# Antibody Fv design against SynChlorMet cassette protein ScmD

The target is SynChlorMet cassette protein ScmD from Methanomicrobiaceae, possibly a single domain of it.

Target sequence: MTNADIKPVQNPQIIFREEFDDWAILFDPDTGEAYGLNPTGAWVWKLLDGKNSIEEICESIRGAFSDVPAGSPAEITTFIDELVEKGFAGQDVTPHGTG

Starting Fv, with VH and VL each numbered sequentially: VH: DVQLQESGPSLVKPSQTLSLTCSVTGDSVTRVRWSWIRKFPGNRLEYMGYVDSDGDAGYNPSLKSRISITRDTSKNQYYLDLNSVTTEDTATYYCANNIGEYWGQGTLVTVSA VL: DIVLTQSPATLSVTPGNSVSLSCRASQSVDVFLHWYQQKSHESPRLLIKYTSKRESGIPSRFRGRGRGTRFRLSINSVETEDFGMYFCQQVWQLVRTFGGGTKLEIK

Predicted starting complex, target first:
Amino acid sequence: MTNADIKPVQNPQIIFREEFDDWAILFDPDTGEAYGLNPTGAWVWKLLDGKNSIEEICESIRGAFSDVPAGSPAEITTFIDELVEKGFAGQDVTPHGTG
Amino acid sequence: DVQLQESGPSLVKPSQTLSLTCSVTGDSVTRVRWSWIRKFPGNRLEYMGYVDSDGDAGYNPSLKSRISITRDTSKNQYYLDLNSVTTEDTATYYCANNIGEYWGQGTLVTVSA
Amino acid sequence: DIVLTQSPATLSVTPGNSVSLSCRASQSVDVFLHWYQQKSHESPRLLIKYTSKRESGIPSRFRGRGRGTRFRLSINSVETEDFGMYFCQQVWQLVRTFGGGTKLEIK
């Protein structure tokens, strides 16, 4: 199992609130933490459904935003890791199929 | 740092309302969700419900509107009211922050004639 | 309503040996499952958040894994302070539910 097969998922308890100009705020009502999302971050957040790999998320961003840098997979991974650390998202750290 | 303490009667008669207070120090009852959980004889835990930062509450459906969870922001307390109790409501009652990092000591409430 | 079924109900172990506790959910909770320990005469203690994230101060011998409907808590080289009750809790829904618990006791 490689990191390319990781399919992150939103914590369903996180409140997502869209603002003007495609910006958003995430709020964890259990910890009181808030996290601001720019338009790219809000797009990534909406793709965290447990069914999209990091690479699939990156492809979607490139289709939606013309100015995304070529290093996007590393930046997306870093962003998602931060969300996981804060409890805003989860990801599977256990190898698939090992039962 | 954060401390929670339950208080209230240890004995309640059937058909009465069980009323408990959770006093919170080191944090605010308006910052996050705060919950009530109970442990029955036989070690079963039941999540009862919460009050959130806006003062809105959510409840375990099994308690069927017998339950009310409220707060007093000036005293930094939140409350459990459980109506129409029976002997099956005998349990140790805990208050906790909803993420579960901080718990009160628990208070045993016995429902008996 | 999401039902969590823990097995076994009681697990007897000699200190130094390793154990694995099971929690099964009636429907998917993805990774949104916590583990608690409760010793006699104490309040529950959060061990692991979100399937695998150890809470601060929890020894590394506690490890969680799973996704969807099947979860396990492993305790490597059980120590005498580890005996007590263990509960899983789903945090997928607003109204949480607990499993029935596994009692870890000395053999």

The structures and binding effects described here may be plausible, but all are computed and none is measured.

Trial 1. VL F32M is predicted to be neutral relative to the parent sequence, meaning the best design so far, which here is the starting Fv. In the parent, VL Phe32 in CDR-L1 lies against the target's Val9, Gln10, Asn11 and Pro12. With methionine the pose shifts, and the side chain meets the target's Trp43 instead. The similar outcome therefore seems to reflect a different fit, and does not show that methionine can do the ring's job. Phe32 stays.

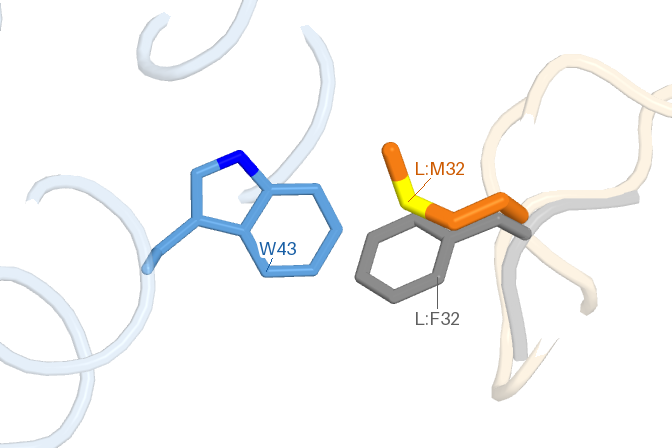
VL F32M beside target Trp43, with the old binder laid onto the new pose; in close-ups the old side chain is gray, the new one orange and the target's residues blue. Dashes in these pictures mark polar contacts in a single prediction; the text counts only contacts that most of the models share.

Trial 2. VL F32T is predicted to be severely damaging. The variant cannot be placed on the target with confidence, so its contacts are unknown. Threonine is short, branched and partly polar, and probably cannot cover the stretch from target Val9 to Pro12 as a broad phenyl ring does. The parent sequence is kept.

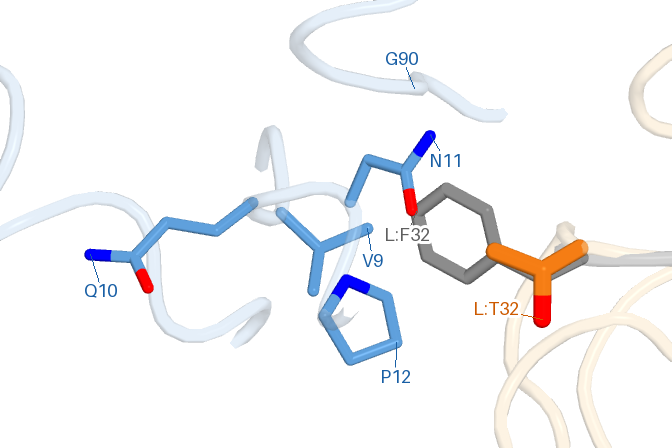
VL F32T laid onto the parent's pose, with target Val9, Gln10, Asn11, Pro12 and Gly90.

Trial 3. VL V91T comes out far behind in the prediction and is dropped. VL Val91 in CDR-L3 only grazes the target's Pro12 and Gln13, yet exchanging one of its methyl groups for a hydroxyl leaves no reliable pose. Such slight contacts do not explain so large a loss.

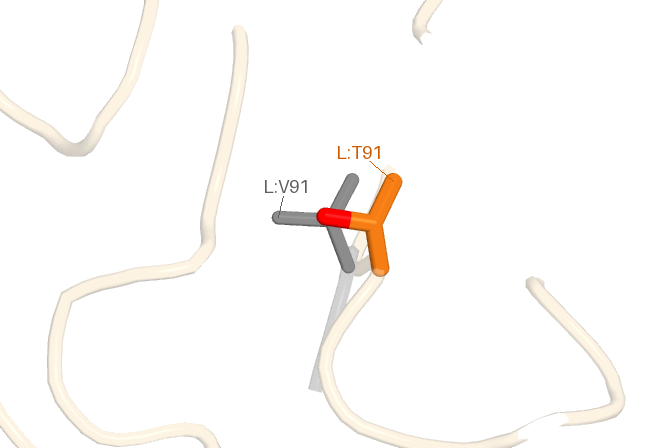
VL V91T laid onto the parent's pose, with no target residue near enough to be drawn.

Trial 4. VH R31Y + VH R33K + VL R96K is strongly disfavored by the calculation. In the parent, VH Arg31 hydrogen-bonds to the backbone of target Thr31, while VH Arg33 and VL Arg96 both form salt bridges with target Asp30. VH Arg33 also rests on target Pro29 and makes a backbone-to-backbone hydrogen bond with it. Lysine keeps the charge but lacks the reach and flat bonding edge of arginine, which may matter around a carboxylate. No dependable pose emerges, and the loss cannot be assigned to any one mutation. All three arginines remain.

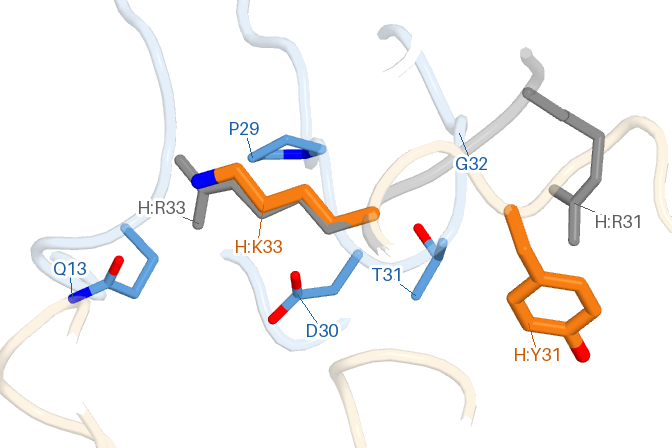
VH R33K and VH R31Y laid onto the parent's pose, with target Gln13, Pro29, Asp30, Thr31 and Gly32.

Trial 5. VH R33P is predicted to diminish binding sharply. Proline at this CDR-H1 position has no charge to offer target Asp30 and no backbone NH to donate, and it restricts the loop's shape. It plausibly disrupts both the salt bridge and the main-chain pairing with target Pro29, although the modelled complex is too uncertain to show this. The mutation is discarded.

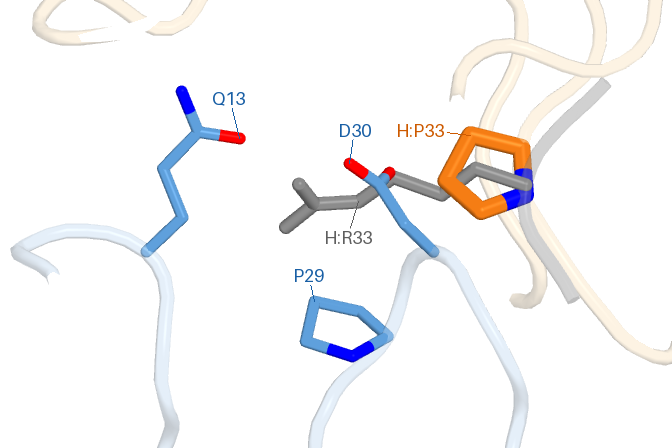
VH R33P with target Gln13, Pro29 and Asp30.

Trial 6. VH I99N is predicted to be highly deleterious. VH Ile99 in CDR-H3 presses against target Asp30, and the asparagine variant has no trustworthy pose. Although the neighbor is an acid, the original contact is one of packing, and a polar amide may pay to shed its water without finding a suitable partner. The parent sequence is unchanged.

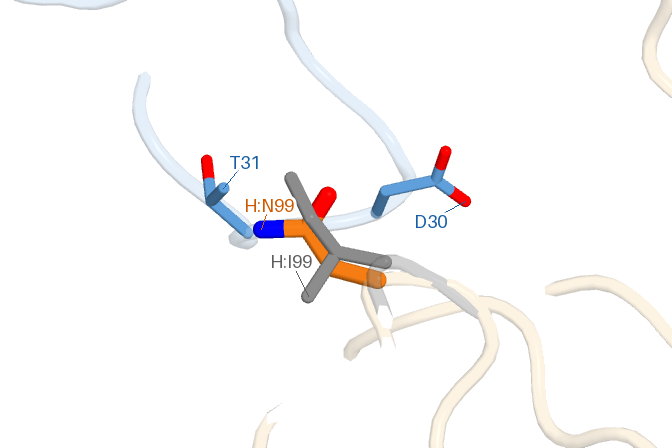
VH I99N with target Asp30 and Thr31.

Trial 7. For VH N98H, the prediction puts the variant far behind, with no settled position on the target. VH Asn98, also in CDR-H3, touches target Asp30 and hydrogen-bonds to it. Histidine can donate a hydrogen bond too, but its ring may be too bulky for a site that several binder residues already crowd. It is not adopted.

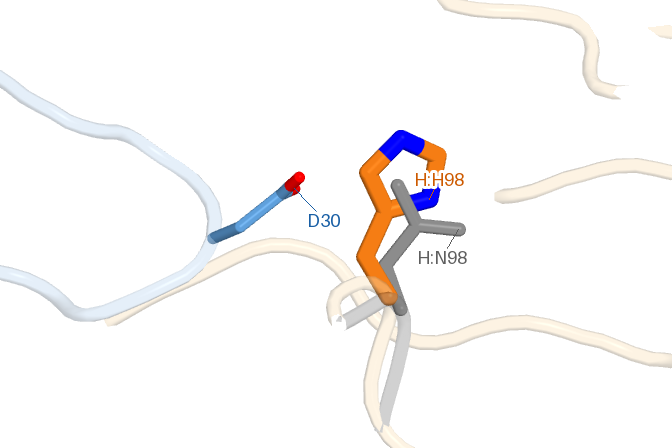
VH N98H laid onto the parent's pose, with target Asp30.

Trial 8. VL F32L is heavily disfavored by the calculation, and no confident complex results. Leucine preserves the hydrophobic character of VL Phe32, so that property alone appears insufficient along target Val9 to Pro12. Like threonine it is branched and lacks a flat face, and neither seems to find the alternative fit that flexible methionine does. Phenylalanine is retained.

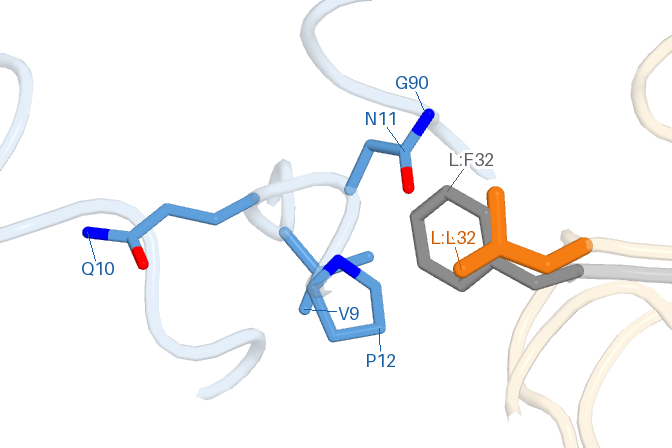
VL F32L with target Val9, Gln10, Asn11, Pro12 and Gly90.

Trial 9. VH N98L is predicted to be very damaging and is set aside. Leucine cannot make the asparagine's hydrogen bond to target Asp30, and it would put a somewhat larger, nonpolar group beside that charge. The pose again becomes uncertain. Since polar histidine fares as badly, crowding is a reasonable common explanation.

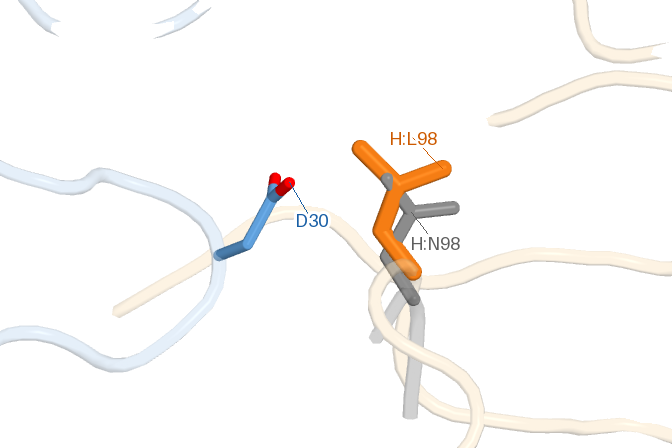
VH N98L with target Asp30.

Trial 10. VH R31S + VL F32H + VL S52F comes out far behind in the prediction. Serine is probably too short to reach the backbone of target Thr31 as VH Arg31 does. Histidine puts a smaller, more polar ring at VL 32, and phenylalanine adds bulk in CDR-L2 where VL Ser52 only brushes target Val93. Any of these could contribute, and without a reliable pose they cannot be told apart. None is carried forward.

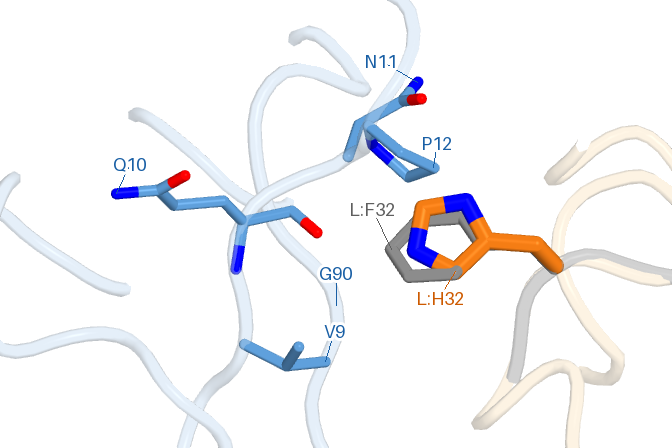
VL F32H laid onto the parent's pose, with target Val9, Gln10, Asn11, Pro12 and Gly90.

Trial 11. VH D54E is predicted to be beneficial, and the variant becomes the parent sequence. The mutation lengthens an acidic side chain in CDR-H2 by one methylene. Neither residue makes a persistent contact with the target, so direct contacts do not account for the gain. The pose shifts, which suggests an indirect effect.

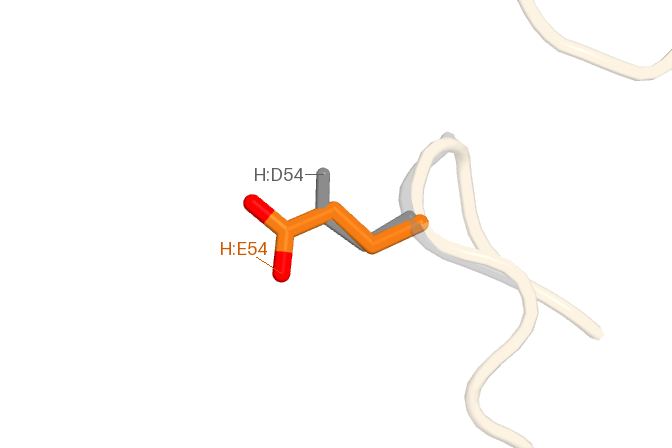
VH D54E, with no target residue near enough to be drawn.

Trial 12. VL K53R is predicted to be tolerated, with no clear gain or loss. In the current parent, VL Lys53 in CDR-L2 hydrogen-bonds to the backbone of target Val84 and Glu85, lies against Glu85 and forms a salt bridge with it. Arginine makes only glancing contact with both residues. That the outcome holds suggests these particular bonds contribute little, at least while a positive charge stays nearby. Lysine is kept.

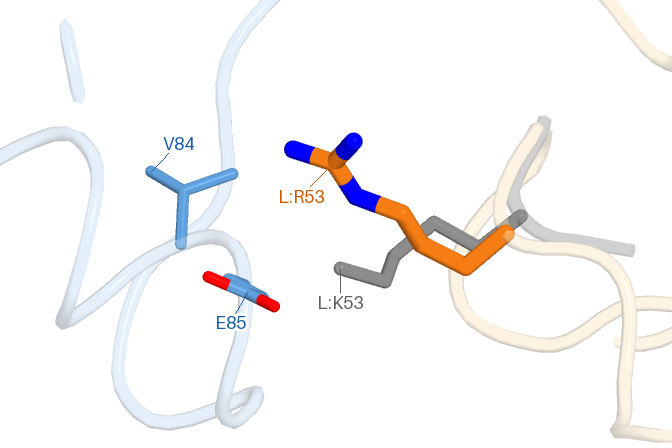
VL K53R with target Val84 and Glu85.

Trial 13. VH N98G comes out ahead in the prediction and is carried forward. Glycine gives up the hydrogen bond to target Asp30 and hardly contacts that residue, while the neighboring VH Ile99 gains packing against target Thr31. Taken with the histidine and leucine results, this suggests that space or backbone freedom is worth more at VH 98 than the hydrogen bond. Removing the side chain may let CDR-H3 settle more comfortably against the target loop.

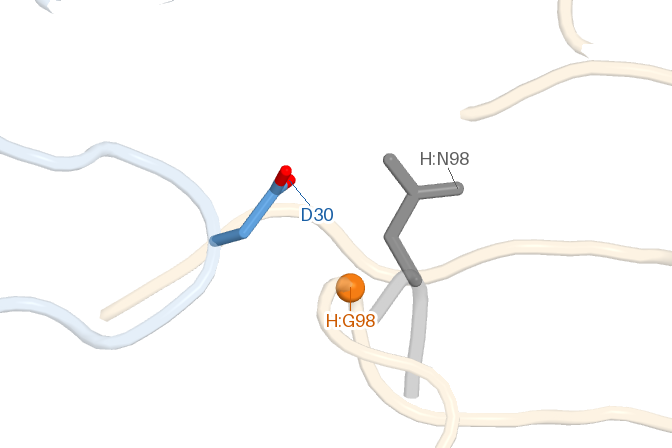
VH N98G with target Asp30.

Trial 14. VH S53L + VH I99A is predicted to boost binding, and both mutations enter the parent sequence. VH Ser53 in CDR-H2 has no lasting target contact, whereas leucine reaches the target's Phe27 and Pro29, nonpolar surfaces well suited to an aliphatic side chain. Alanine at VH 99 still packs against target Asp30 but loses the isoleucine's contact with Thr31. Elsewhere, VL Leu94 comes to rest on target Gln13. The new hydrophobic contact is an appealing explanation, but neither mutation is tested alone, so the gain belongs to the pair.

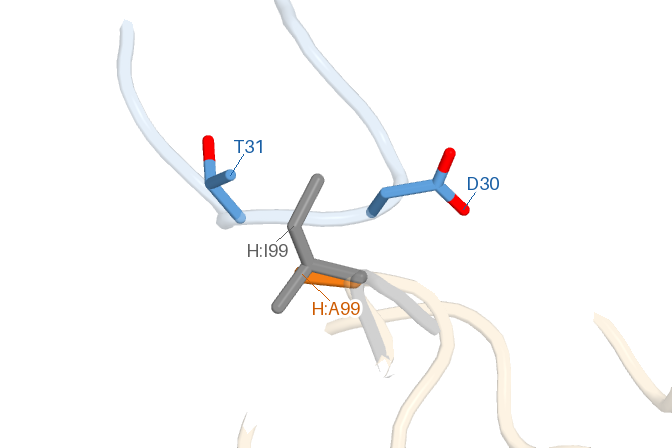
VH I99A with target Asp30 and Thr31.

Trial 15. VL K53R, now on the updated parent sequence, is predicted to be neutral. Here lysine has a salt bridge with target Glu85 and a hydrogen bond to its backbone. Arginine loses the salt bridge, but lies against Glu85 and bonds to the backbone of both Val84 and Glu85. Either basic residue seems able to serve at this target helix, with little depending on the exact arrangement. Lysine again stays.

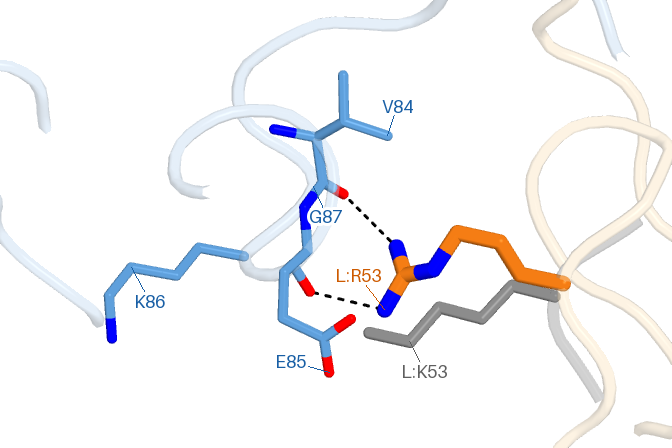
VL K53R with target Val84, Glu85, Lys86 and Gly87.

Trial 16. VH L53P + VH A99H + VL F32E is predicted to be strongly deleterious, and the variant cannot be confidently positioned. Proline removes the leucine that covers target Phe27 and Pro29, histidine brings a polar ring next to target Asp30, and glutamate replaces the aromatic face along target Val9 to Pro12 with a charge. The changes at VH 99 and VL 32 resemble earlier unfavorable ones, but their separate effects are unknown. The parent sequence stands.

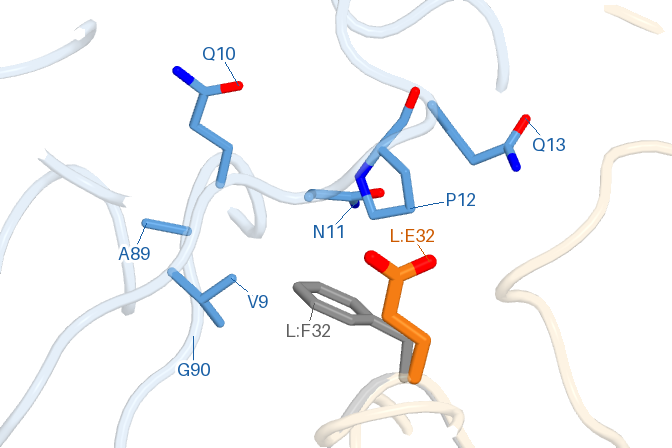
VL F32E laid onto the parent's pose, with target Val9 to Gln13, Ala89 and Gly90.

Trial 17. VL D30R + VL V91T + VL Q93G is predicted to be advantageous, and all three are adopted. Arginine at VL 30 in CDR-L1 keeps the packing on target Val9 and adds a salt bridge with target Asp92, an acid that the former aspartate could not complement. In CDR-L3, VL Gly93 loses the backbone hydrogen bond to target Gln13, and VL Thr91 now makes one. The pose shifts as well: VH Ala99 pairs its backbone with that of target Asp30, VL Phe32 reaches target Ala89, and VL Trp92 reaches target Val9. In exchange, VH Val32 and VH Leu53 leave target Pro29, and the framework residue VL Arg67 loses its bond to the backbone of target Lys7. No single mutation can take the credit. VL V91T is strongly disfavored alone in trial 3, so its effect appears to depend on the surrounding sequence.

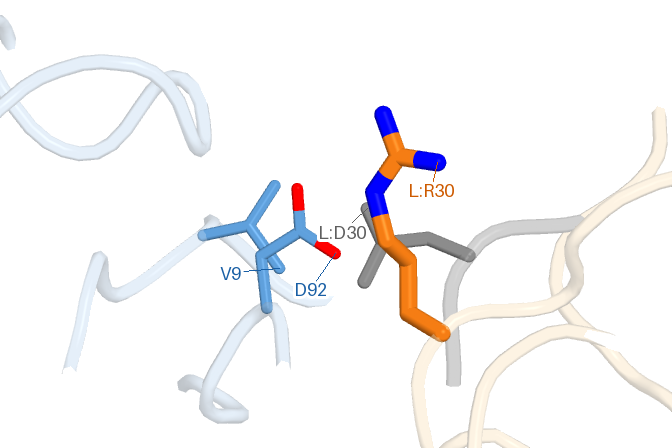
VL D30R with target Val9 and Asp92.

The best design overall is that of trial 17. It carries VH S53L + D54E + N98G + I99A and VL D30R + V91T + Q93G, comes out far ahead of the starting Fv in the prediction, and has a confidently modelled interface.

Final Fv: VH: DVQLQESGPSLVKPSQTLSLTCSVTGDSVTRVRWSWIRKFPGNRLEYMGYVDLEGDAGYNPSLKSRISITRDTSKNQYYLDLNSVTTEDTATYYCANGAGEYWGQGTLVTVSA VL: DIVLTQSPATLSVTPGNSVSLSCRASQSVRVFLHWYQQKSHESPRLLIKYTSKRESGIPSRFRGRGRGTRFRLSINSVETEDFGMYFCQQTWGLVRTFGGGTKLEIK

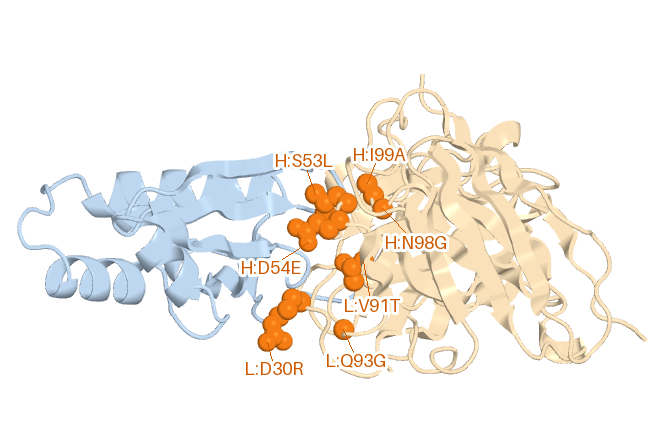
The whole final complex, with the target in pale blue, the binder in pale orange and the side chains that differ from the start as orange spheres.

The predictions favor a binder that surrounds the target's Pro29 to Thr31 loop. VH Arg33 and VL Arg96 form salt bridges with target Asp30 and also hydrogen-bond to target Gln13, while VH Arg31 and VH Val32 hold target Thr31. Of these, only VH Arg33 is tested alone, and only against proline. Beside them, the calculation favors a compact CDR-H3, with glycine at VH 98 and a nonpolar residue at VH 99, where alanine accompanies a leucine at VH 53 that covers target Phe27.

On the VL side, the predictions favor broad aromatic surfaces along target Val9 to Pro12, supplied by VL Phe32 and VL Trp92, with VL Val31 and VL Tyr50 resting on target Gly90 and Gly87. Positive charge suits the nearby acids: lysine and arginine do about equally well at VL 53 near target Glu85, and VL Arg30 pairs with target Asp92. That arginine, VL Thr91 and VL Gly93 are supported only as a set, and the preference for VH Glu54 has no direct contact to explain it.

The predictions argue against proline at VH 33, replacing the arginines around the target loop together, bulkier residues at VH 98, asparagine at VH 99, and threonine at VL 91 on its own in the starting Fv. They also disfavor threonine or leucine in place of VL Phe32, where even the tolerated methionine comes with a different pose.